# Designing a minibinder for Piscirickettsia L-lysine 2,3-aminomutase

A tryptophan sat on a helix of the target, L-lysine 2,3-aminomutase from Piscirickettsia, with a phenylalanine beside it and polar and charged residues nearby. An 89-residue minibinder was modelled with its strands across this site, and each variant was built on the running best and compared with it. All structures and binding effects described here were computed, and none was measured.

Target sequence: MTSIIHGSSTKVQRQDWQTELKNAFRCPKVLLSYLELDPEQHLPGAKKGHQLFKTIVPLSFAKRIEKANPTDPLLLQVLPSSQEATPTLGYNPDPLEERNYNPTTGLLHKYHNRVLFITSGNCPVNCRYCFRRHFPYNQNNPSKAGWLNAINYIQNHPEIDEVILSGGDPLSLKDSTLFWLINQLEAVPHLKYLRIHSRFPVMIPSRITDDFLTILKNTRFISTVVIHSNHPQEIDDEVNAALLKLKHAGITTLNQGLLLKGINNSSEVLIKLSHRLYQSGVLPYYLHLLDPVEGAGHFDIQDKEAAKTIIKEMMEKLPGYLVPKLAYEEPGRAYKVTLSPFSS

Starting binder: MRRRDVPYEIVLVDADDDDLVLYRARAVVDGEEYAALGVARASLSPAEREEFLAALADMAVNAPDDGSVSRNREDGELQWYIRSYRVRR

Backbone model:
């Protein structure tokens, strides 16, 4: 028998998901060329939208977009357009007024039992409806030292039993940083639950690494991953396989989506999404009404009754656990507001 | 507590810029795969890193199913942390 130290002392070779993130489409002209869309028709609007909110589209997601189709439901989520410059009544840069709930840098404490950690300003995609598209991340993207200050706040608030990792996207952090952060959080004895809000499983499914799964399986926390998917076309075989890794690791996985005009504002699309999610081990959680963030008004169906009708039609064809709760967030409330399809 | 007669390997998994480095150690003992995951400061001296890697290997080869070990600086700042686990348990 021999003992072998087979370590690599060289710098880490970049993982597949890191390479994909580095190589994401960031130029509207290059994206349009890849998608076979006429630049004379589309580039002026895309440049205008890009100046307001930069373009980031990973190749894995772009591959699912139908080429030469300017109304593809995935394309509409990620291609900047001139519609983003059109003012919409009631829309503003900070629709959820998150600065009112920010007791220390990078921590939001809006609801009694839980806090939201702003872990990174980076995302795998810049979705055109992002409610934080104007968020001042430079004022709320703390160093690791700043996270220790946020953990001290949690230590002093024993009513907090859940930490939600959020921000841009917390899975833009490397597994090394996630492992370190979760270990620091484990030192707080009254914390019980860890929730991760991420679009990475859909956008860059290779982000679901074996080491990520190991970190979540071996923490004392009861862990939940909440993904964000708005259309069944987003969930191809690669996404399905990544999501099933979470299920097979015993990690609760839920979906939250937005009701988006021209993308998923029909019961037929949302029923198909619920089935695709379930086949991937994911339960639908919330269907949010659009947050009134400046630049997103063209996605707004502007009709809560139409939203209720969509949910009712879903209930007619799906079991209860496959129908998401219709909800929105109202600043100043101690809870997320849910809407019954049958009236309040 | 060392098991020098069991082969193991260590792979550098990722690094967070100039701050944290993640390593994974694996060993096969009596047909079963054991592993440990360890994160350490990039700023460790060569001697400190050698000691950390030895501890990581030891955890993979000799650790109980759900063991952990850590080292902090004098000010309480974490230098490194290791957690052992069994693959497919």
């Amino acid at each position: 028998m021999t003992s072998i130290i087979h370590g690599s002392s060289t710098k880490v070779q970049r993982q597949d998901w890191q390479t994909e993130l580095k190589n994401a489409f960031r130029c509207p002209k290059v994206l349009l060329s890849y998608l076979e869309l006429d630049p004379e028709q589309h580039l002026p609007g895309a440049k205008k939208g890009h100046q307001l909110f930069k373009t980031i589209v990973p190749l894995s997601f772009a591959k699912r977009i139908e080429k030469a189709n300017p109304t593809d439901p995935l394309l509409l989520q990620v291609l900047p357009s001139s519609q983003e410059a059109t003012p919409t009544l009631g829309y503003n840069p900070d629709p959820l007024e998150e600065r009112n709930y920010n007791p220390t840098t990078g921590l939001l404490h809006k609801y009694h039992n839980r806090v939201l950690f702003i872990t990174s300003g980076n995302c795998p995609v810049n979705c055109r409806y992002c409610f934080r598209r104007h968020f001042p991340y430079n004022q709320n993207n703390p160093s690791k030292a700043g996270w220790l200050n946020a953990i001290n706040y949690i230590q002093n608030h024993p009513e907090i039993d859940e930490v939600i990792l959020s921000g841009g996207d917390p899975l833009s952090l490397k597994d090394s940083t996630l492992f370190w952060l979760i270990n620091q959080l484990e030192a707080v004895p009254h914390l019980k639950y860890l929730r991760i809000h991420s679009r990475f499983p859909v956008m860059i499914p290779s982000r679901i690494t074996d080491d990520f799964l190991t970190i979540l399986k071996n923490t004392r926390f009861i862990s939940t991953v909440v993904i964000h998917s708005n259309h069944p076309q987003e969930i191809d075989d690669e996404v399905n396989a990544a999501l099933l890794k979470l299920k097979h690791a015993g990690i609760t996985t839920l979906n939250q989506g937005l009701l988006l005009k021209g993308i998923n504002n029909s019961s037929e699309v949302l029923i198909k999404l619920s089935h695709r999610l379930y086949q991937s081990g994911v339960l639908p959680y919330y269907l949010h009404l659009l947050d009134p963030v400046e630049g997103a008004g063209h996605f707004d169906i502007q009709d809560k009754e139409a939203a209720k009708t969509i949910i009712k039609e879903m209930m007619e064809k799906l079991p209860g656990y496959l129908v998401p709760k219709l909800a929105y967030e109202e600043p100043g409330r101690a809870y997320k507001v849910t809407l019954s399809p049958f009236s309040s | 507590m060392r098991r020098r007669d069991v082969p193991y390997e260590i792979v550098l998994v990722d690094a967070d810029d100039d701050d944290l480095v993640l390593y994974r150690a694996r060993a096969v003992v009596d047909g079963e795969e054991y592993a440990a995951l360890g994160v350490a400061r990039a700023s460790l001296s060569p001697a400190e890193r050698e000691e950390f890697l030895a501890a990581l290997a030891d955890m993979a080869v000799n650790a109980p199913d759900d063991g952990s070990v850590s080292r902090n600086r004098e000010d309480g700042e974490l230098q490194w942390y290791i957690r052992s686990y069994r693959v497919r348990r």

## The binder's loops and first strand

L44I, in a binder loop, was predicted to be neutral. Neither leucine nor isoleucine kept a lasting contact with the target, so moving the side chain's branch point probably mattered little. Binder R41 came to rest against target W180, but the starting design remained the running best.

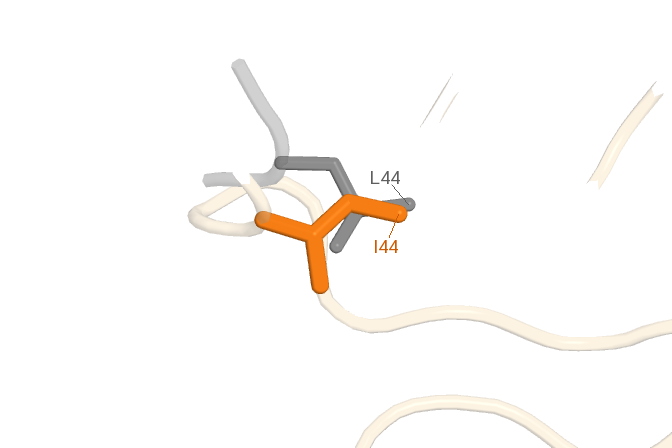
L44I, with no target residue near enough to draw; close-ups show the old side chain in gray, the new one in orange and target residues in blue. Throughout, dashed lines are the polar contacts of just the one model drawn; only those that persist from model to model count as bonds in the text.

With R3T+R4H+V13W, predicted affinity fell sharply. Binder V13, on the first strand, had rested against target D211, whereas the tryptophan found no steady partner. In the loop, the new T3 met target I4, and H4 only grazed the target, as R4 had. The binder shifted, and its D14 lost a hydrogen bond to target S176. The indole may have been too bulky for the valine's place, though its effect was not isolated.

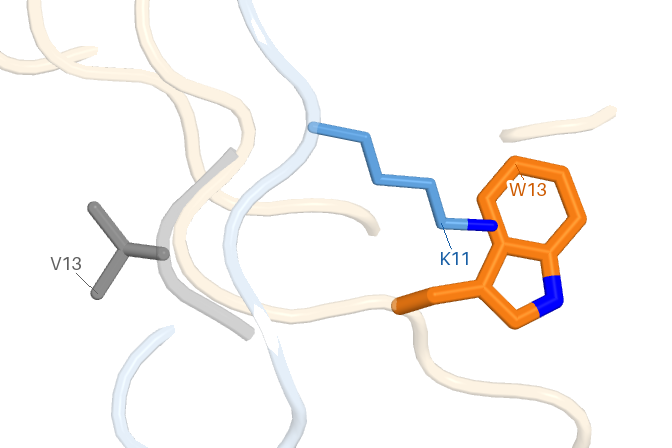
V13W near target K11, with the old binder superimposed on the new pose.

## The strands facing target F179, W180 and D211

D5Y+E9D+L20P underperformed in silico. On the second strand, binder L20 had spanned target K144, S176, T177 and W180. Proline kept the W180 contact and made a backbone hydrogen bond to S176, but the pose moved and binder D19 lost its salt bridge to target K144. Binder position 5 traded target M1 for H6, while D9 made only glancing contact. Proline is compact and generally suits strands poorly, which may have contributed.

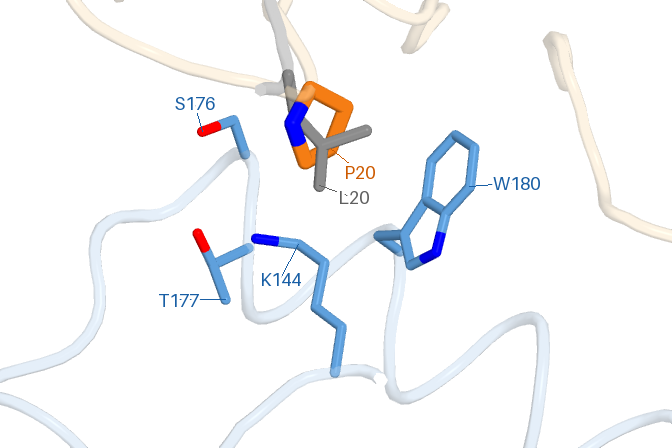
L20P among target K144, S176, T177 and W180.

D19N+V39Y+R41Y was predicted to be strongly deleterious. Removing the charge from binder D19 cost the salt bridge to target K144. On the third strand, Y39 still met target F179 and W180 and added hydrogen bonds to N183 and Q184, but it left S176. Binder Y41 had no stable contact where arginine had brushed target K144 and W180. The pose shifted and binder L20 lost target K144 and S176, so the new hydrogen bonds apparently could not repay the disruption.

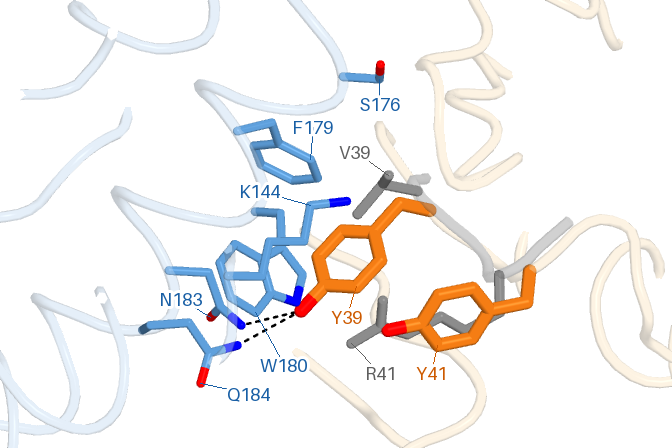
V39Y and R41Y with target K144, S176, F179, W180, N183 and Q184.

D5I+V13R+R24N was expected to hurt badly. The salt bridge to target D211 changed hands: binder R24 lost it on becoming asparagine, and the new R13 took it up while also reaching target Q13 and Q15. Binder I5 lost the aspartate's contact with target M1, and the pose moved. A bridge from the first strand may be no replacement for one from the second, although any of these substitutions could have caused the loss.

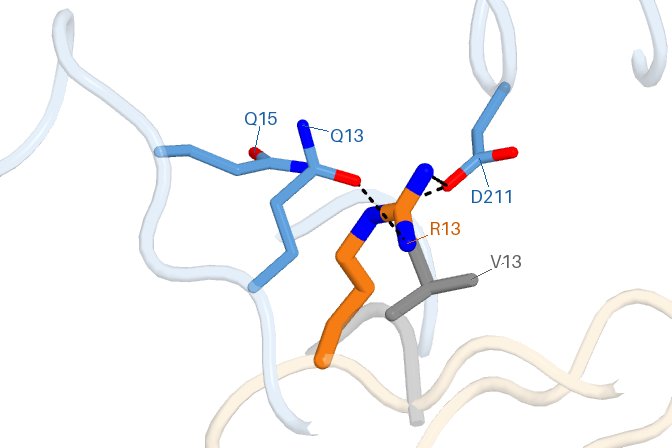
V13R with target Q13, Q15 and D211.

V39T alone made predicted affinity fall. Binder V39 had nestled against target S176, F179 and W180, but threonine retained only F179 as the binder shifted. The two side chains are nearly the same shape, with a hydroxyl replacing a methyl group, which suggests that this aromatic patch preferred a nonpolar partner.

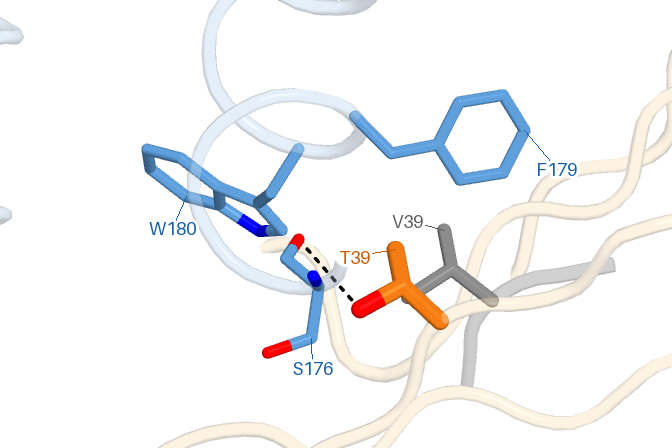
V39T beside target S176, F179 and W180.

## The target's N-terminal tail and the region around S176

E9A, on the binder's first strand, was predicted to be deleterious. The glutamate had no persistent target contact, while the alanine touched target H6. Farther away, binder L37 slid from target I215 to T214. These small changes did not clearly explain the result.

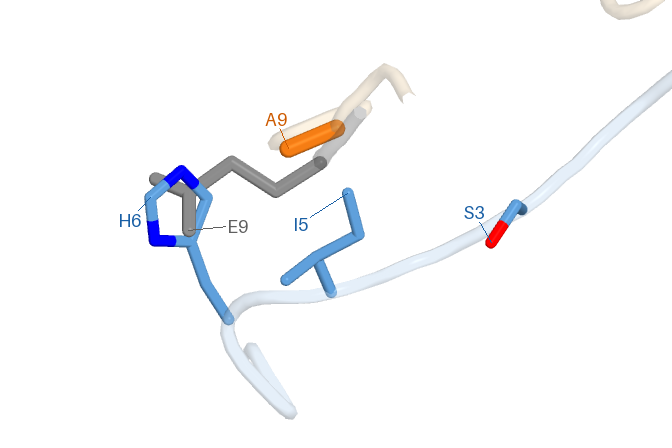
E9A near target S3, I5 and H6.

V13M+D14S+L22A underperformed severely in silico, and the binder could no longer be placed reliably. In the running best, binder D14 had hydrogen-bonded to both the side chain and backbone of target S176. Binder L22 had covered target D175, S176 and F179, and V13 had met target D211. Shortening D14 and L22 together plausibly stripped polar and nonpolar support from the same spot, though the methionine may also have played a part.

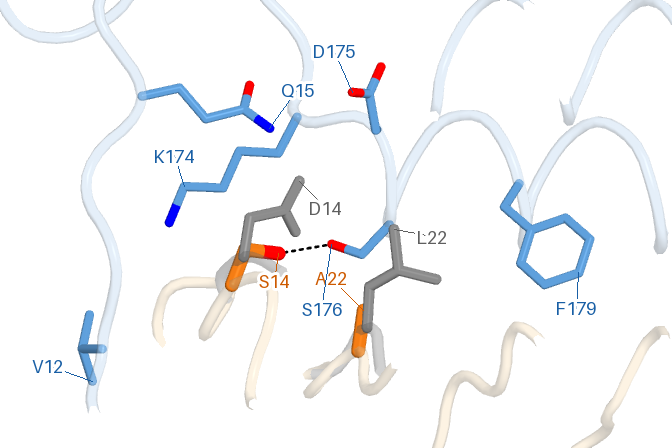
D14S and L22A with target V12, Q15, K174, D175, S176 and F179.

For Y8F+D14I+L37I, predicted affinity fell. Binder F8 lay against target I4 just as the tyrosine had, and I37 kept target F179 while exchanging I215 for T214. The larger chemical change was at binder position 14, where isoleucine could not reproduce the aspartate's hydrogen bonds to target S176. In a shifted pose, it instead touched target V12 and paired with the backbone of Q13. Losing that polar anchor was a likely contributor.

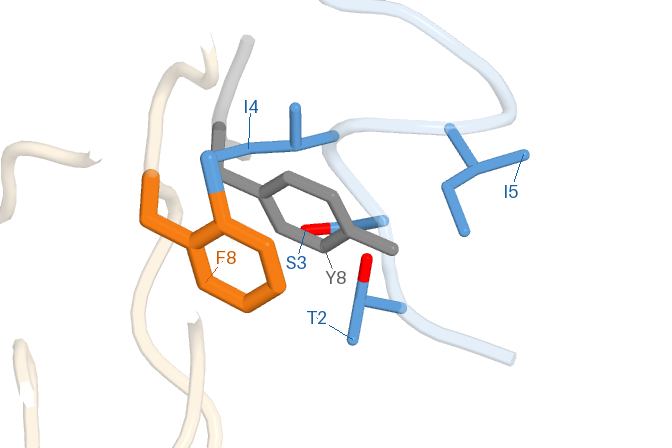
Y8F alongside target T2, S3, I4 and I5.

## Either side of the target's aromatic pair

L37F left predicted affinity essentially unchanged and was not carried forward. The ring, on the binder's third strand, kept target F179 and I215 and extended to D211 and T214. Meanwhile, binder L20 lost its packing against target S176, as did binder R83 against target N218. There seemed to be room for a larger hydrophobic group here, with local gains perhaps offset elsewhere.

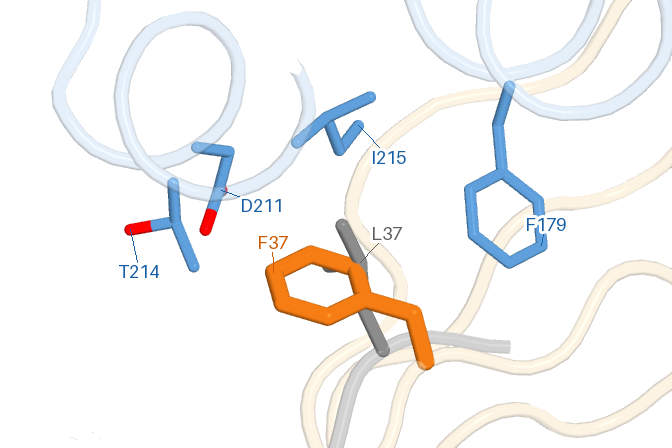
L37F among target F179, D211, T214 and I215.

L20E was expected to hurt greatly, and no dependable binding pose emerged. A glutamate might look like a good partner for target K144, but the binder's leucine had also contacted target S176, T177 and W180. Partly burying a carboxylate means stripping away its water, a cost that a nearby lysine probably could not cover.

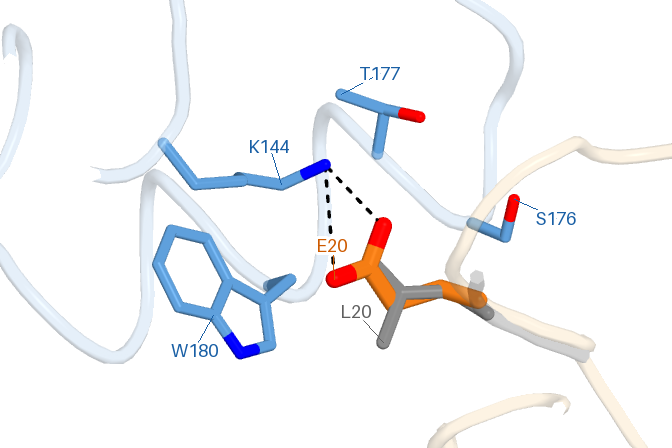
L20E with target K144, S176, T177 and W180.

R41F sent predicted affinity steeply down and left the binder's placement uncertain. Binder R41, on the third strand, had only skimmed target K144 and W180, so its contacts did not account for so large an effect. The earlier variant containing R41Y had also fared very poorly, consistent with aromatic rings being unsuitable here.

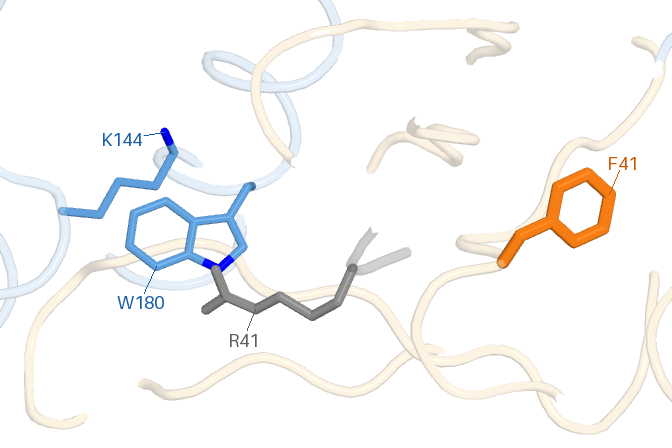
R41F near target K144 and W180, with the variant superimposed on the earlier design's pose.

## Around target K217, W180 and V12

With D66R, predicted affinity rose, and this variant became the running best. The aspartate on the binder's fourth strand had made no sustained contact, whereas arginine hydrogen-bonded to the backbone of target K217. Its length and its ability to donate hydrogen bonds probably let it reach a carbonyl that aspartate could not use. The gain came even though binder R83 stopped packing against target N218.

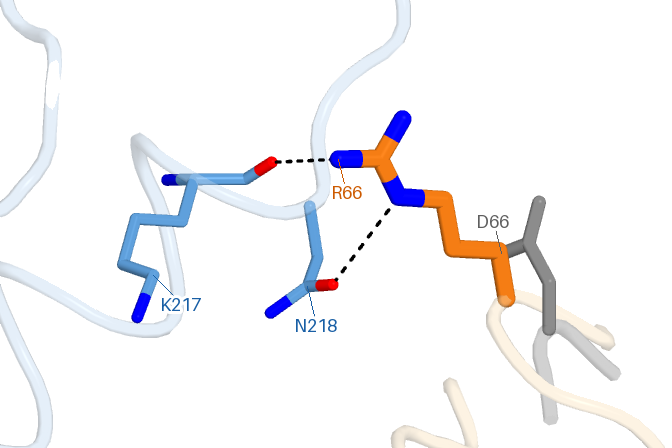
D66R beside target K217 and N218.

L20F+Y23L+L78I, built on the D66R design, underperformed it in silico. Binder F20 kept target K144 and W180 but touched T177 in place of S176. In a binder loop, I78 met target Q184 where leucine had met W180, and position 23 had no steady contact before or after. A poorer fit around the target's tryptophan was one possible cause, though removing the binder's tyrosine could also have affected its fold.

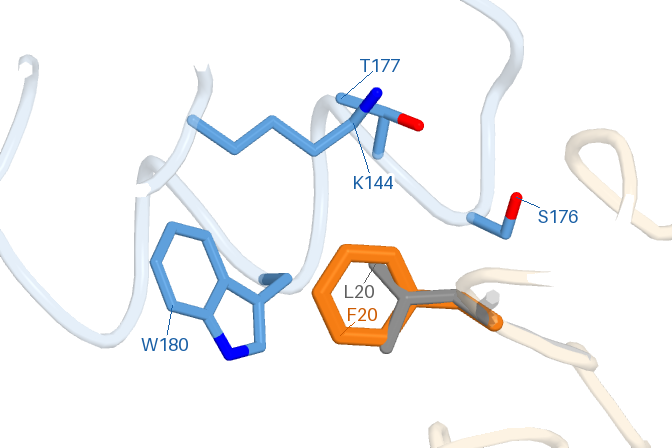
L20F among target K144, S176, T177 and W180.

L12F, on the first strand, was predicted to be deleterious. The binder's leucine had leaned on target V12, while the phenylalanine lay along target S9, T10 and K11. Binder D14 gained a salt bridge to target K11 but lost packing and a hydrogen bond with S176, and binder V13 left target D211. The larger ring appeared to draw its neighbors away from more useful partners.

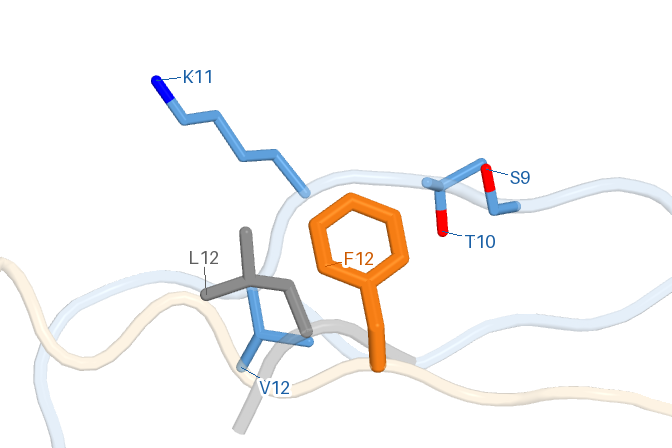
L12F alongside target S9, T10, K11 and V12.

## The binder's fourth and fifth strands and their surroundings

P64D was expected to hurt. Neither residue at this binder loop position held a target contact, but nearby R66 lost its hydrogen bond to the backbone of target K217. A salt bridge appeared between binder D17 and target K174 without rescuing the variant. Proline's rigidity may have helped position R66, or the new negative charge may have diverted it.

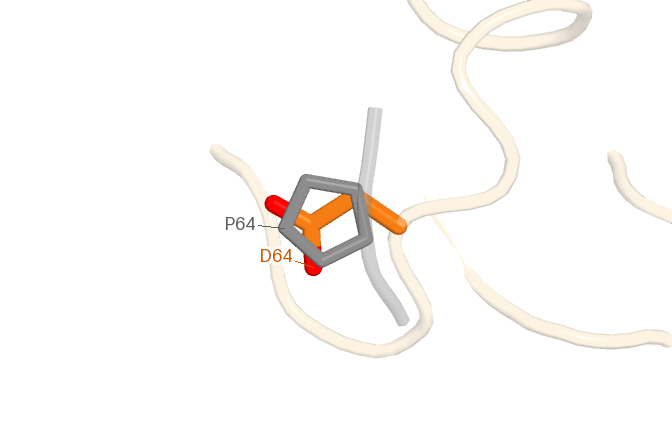
P64D, with no target residue near enough to draw.

A35G+A54R+Y81H outperformed the running best in silico and replaced it. On the fifth strand, binder H81 preserved the tyrosine's contacts with target F179 and N183 and added a hydrogen bond to N183. A compact ring with polar nitrogens plausibly suited this boundary between an aromatic residue and an amide. Binder positions 35, on the third strand, and 54, on the helix, had no regular target contact in either form, while binder R24 gained packing against target D211. Histidine offered the most visible explanation, but no variant separated it from the other substitutions.

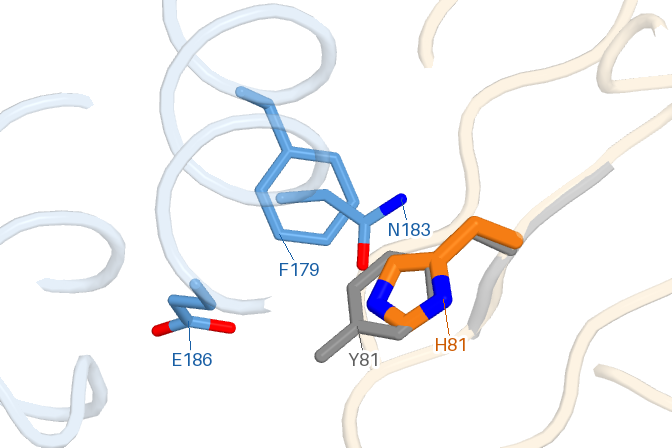
Y81H with target F179, N183 and E186.

## The interface as a whole

The best design overall carried A35G+A54R+D66R+Y81H, and its predicted affinity was far above that of the start.

Final binder: MRRRDVPYEIVLVDADDDDLVLYRARAVVDGEEYGALGVARASLSPAEREEFLRALADMAVNAPDRGSVSRNREDGELQWHIRSYRVRR

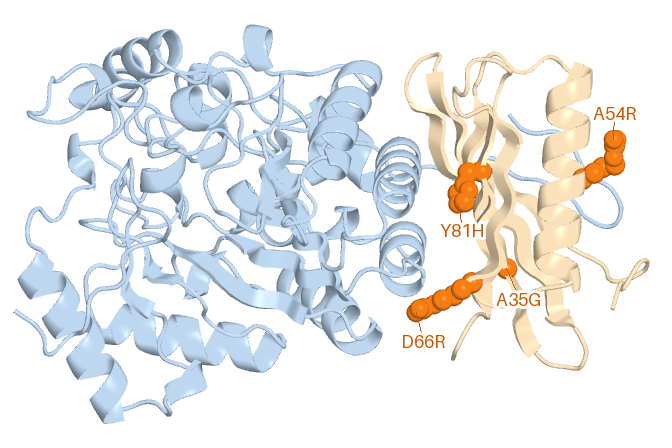
The whole final complex, with the target in pale blue, the binder in pale orange and side chains that differ from the start as orange spheres.

The predictions favored a nonpolar center, with binder L20, L22, L37 and V39 covering the target helix that bears S176, F179 and W180. Leucine at position 20 and valine at 39 had the clearest support from single substitutions, while position 37 accepted either leucine or phenylalanine.

Around that center, the preferred designs kept well-placed polar groups: binder D14 for target S176, binder D19 for target K144 and binder R24 for target D211, although each was changed only in combination. Arginine at binder position 66, reaching the backbone of target K217, was predicted to be beneficial by itself. Histidine at 81, facing target N183, was favored as part of a group.

The predictions argued against a negative charge at binder position 20, a hydroxyl at 39, aromatic rings at 12 or 41, alanine at 9 and aspartate in place of P64. More tentatively, they disfavored large side chains at 13. New contacts were generally not expected to help when they came at the expense of the binder's hold around target S176 and W180.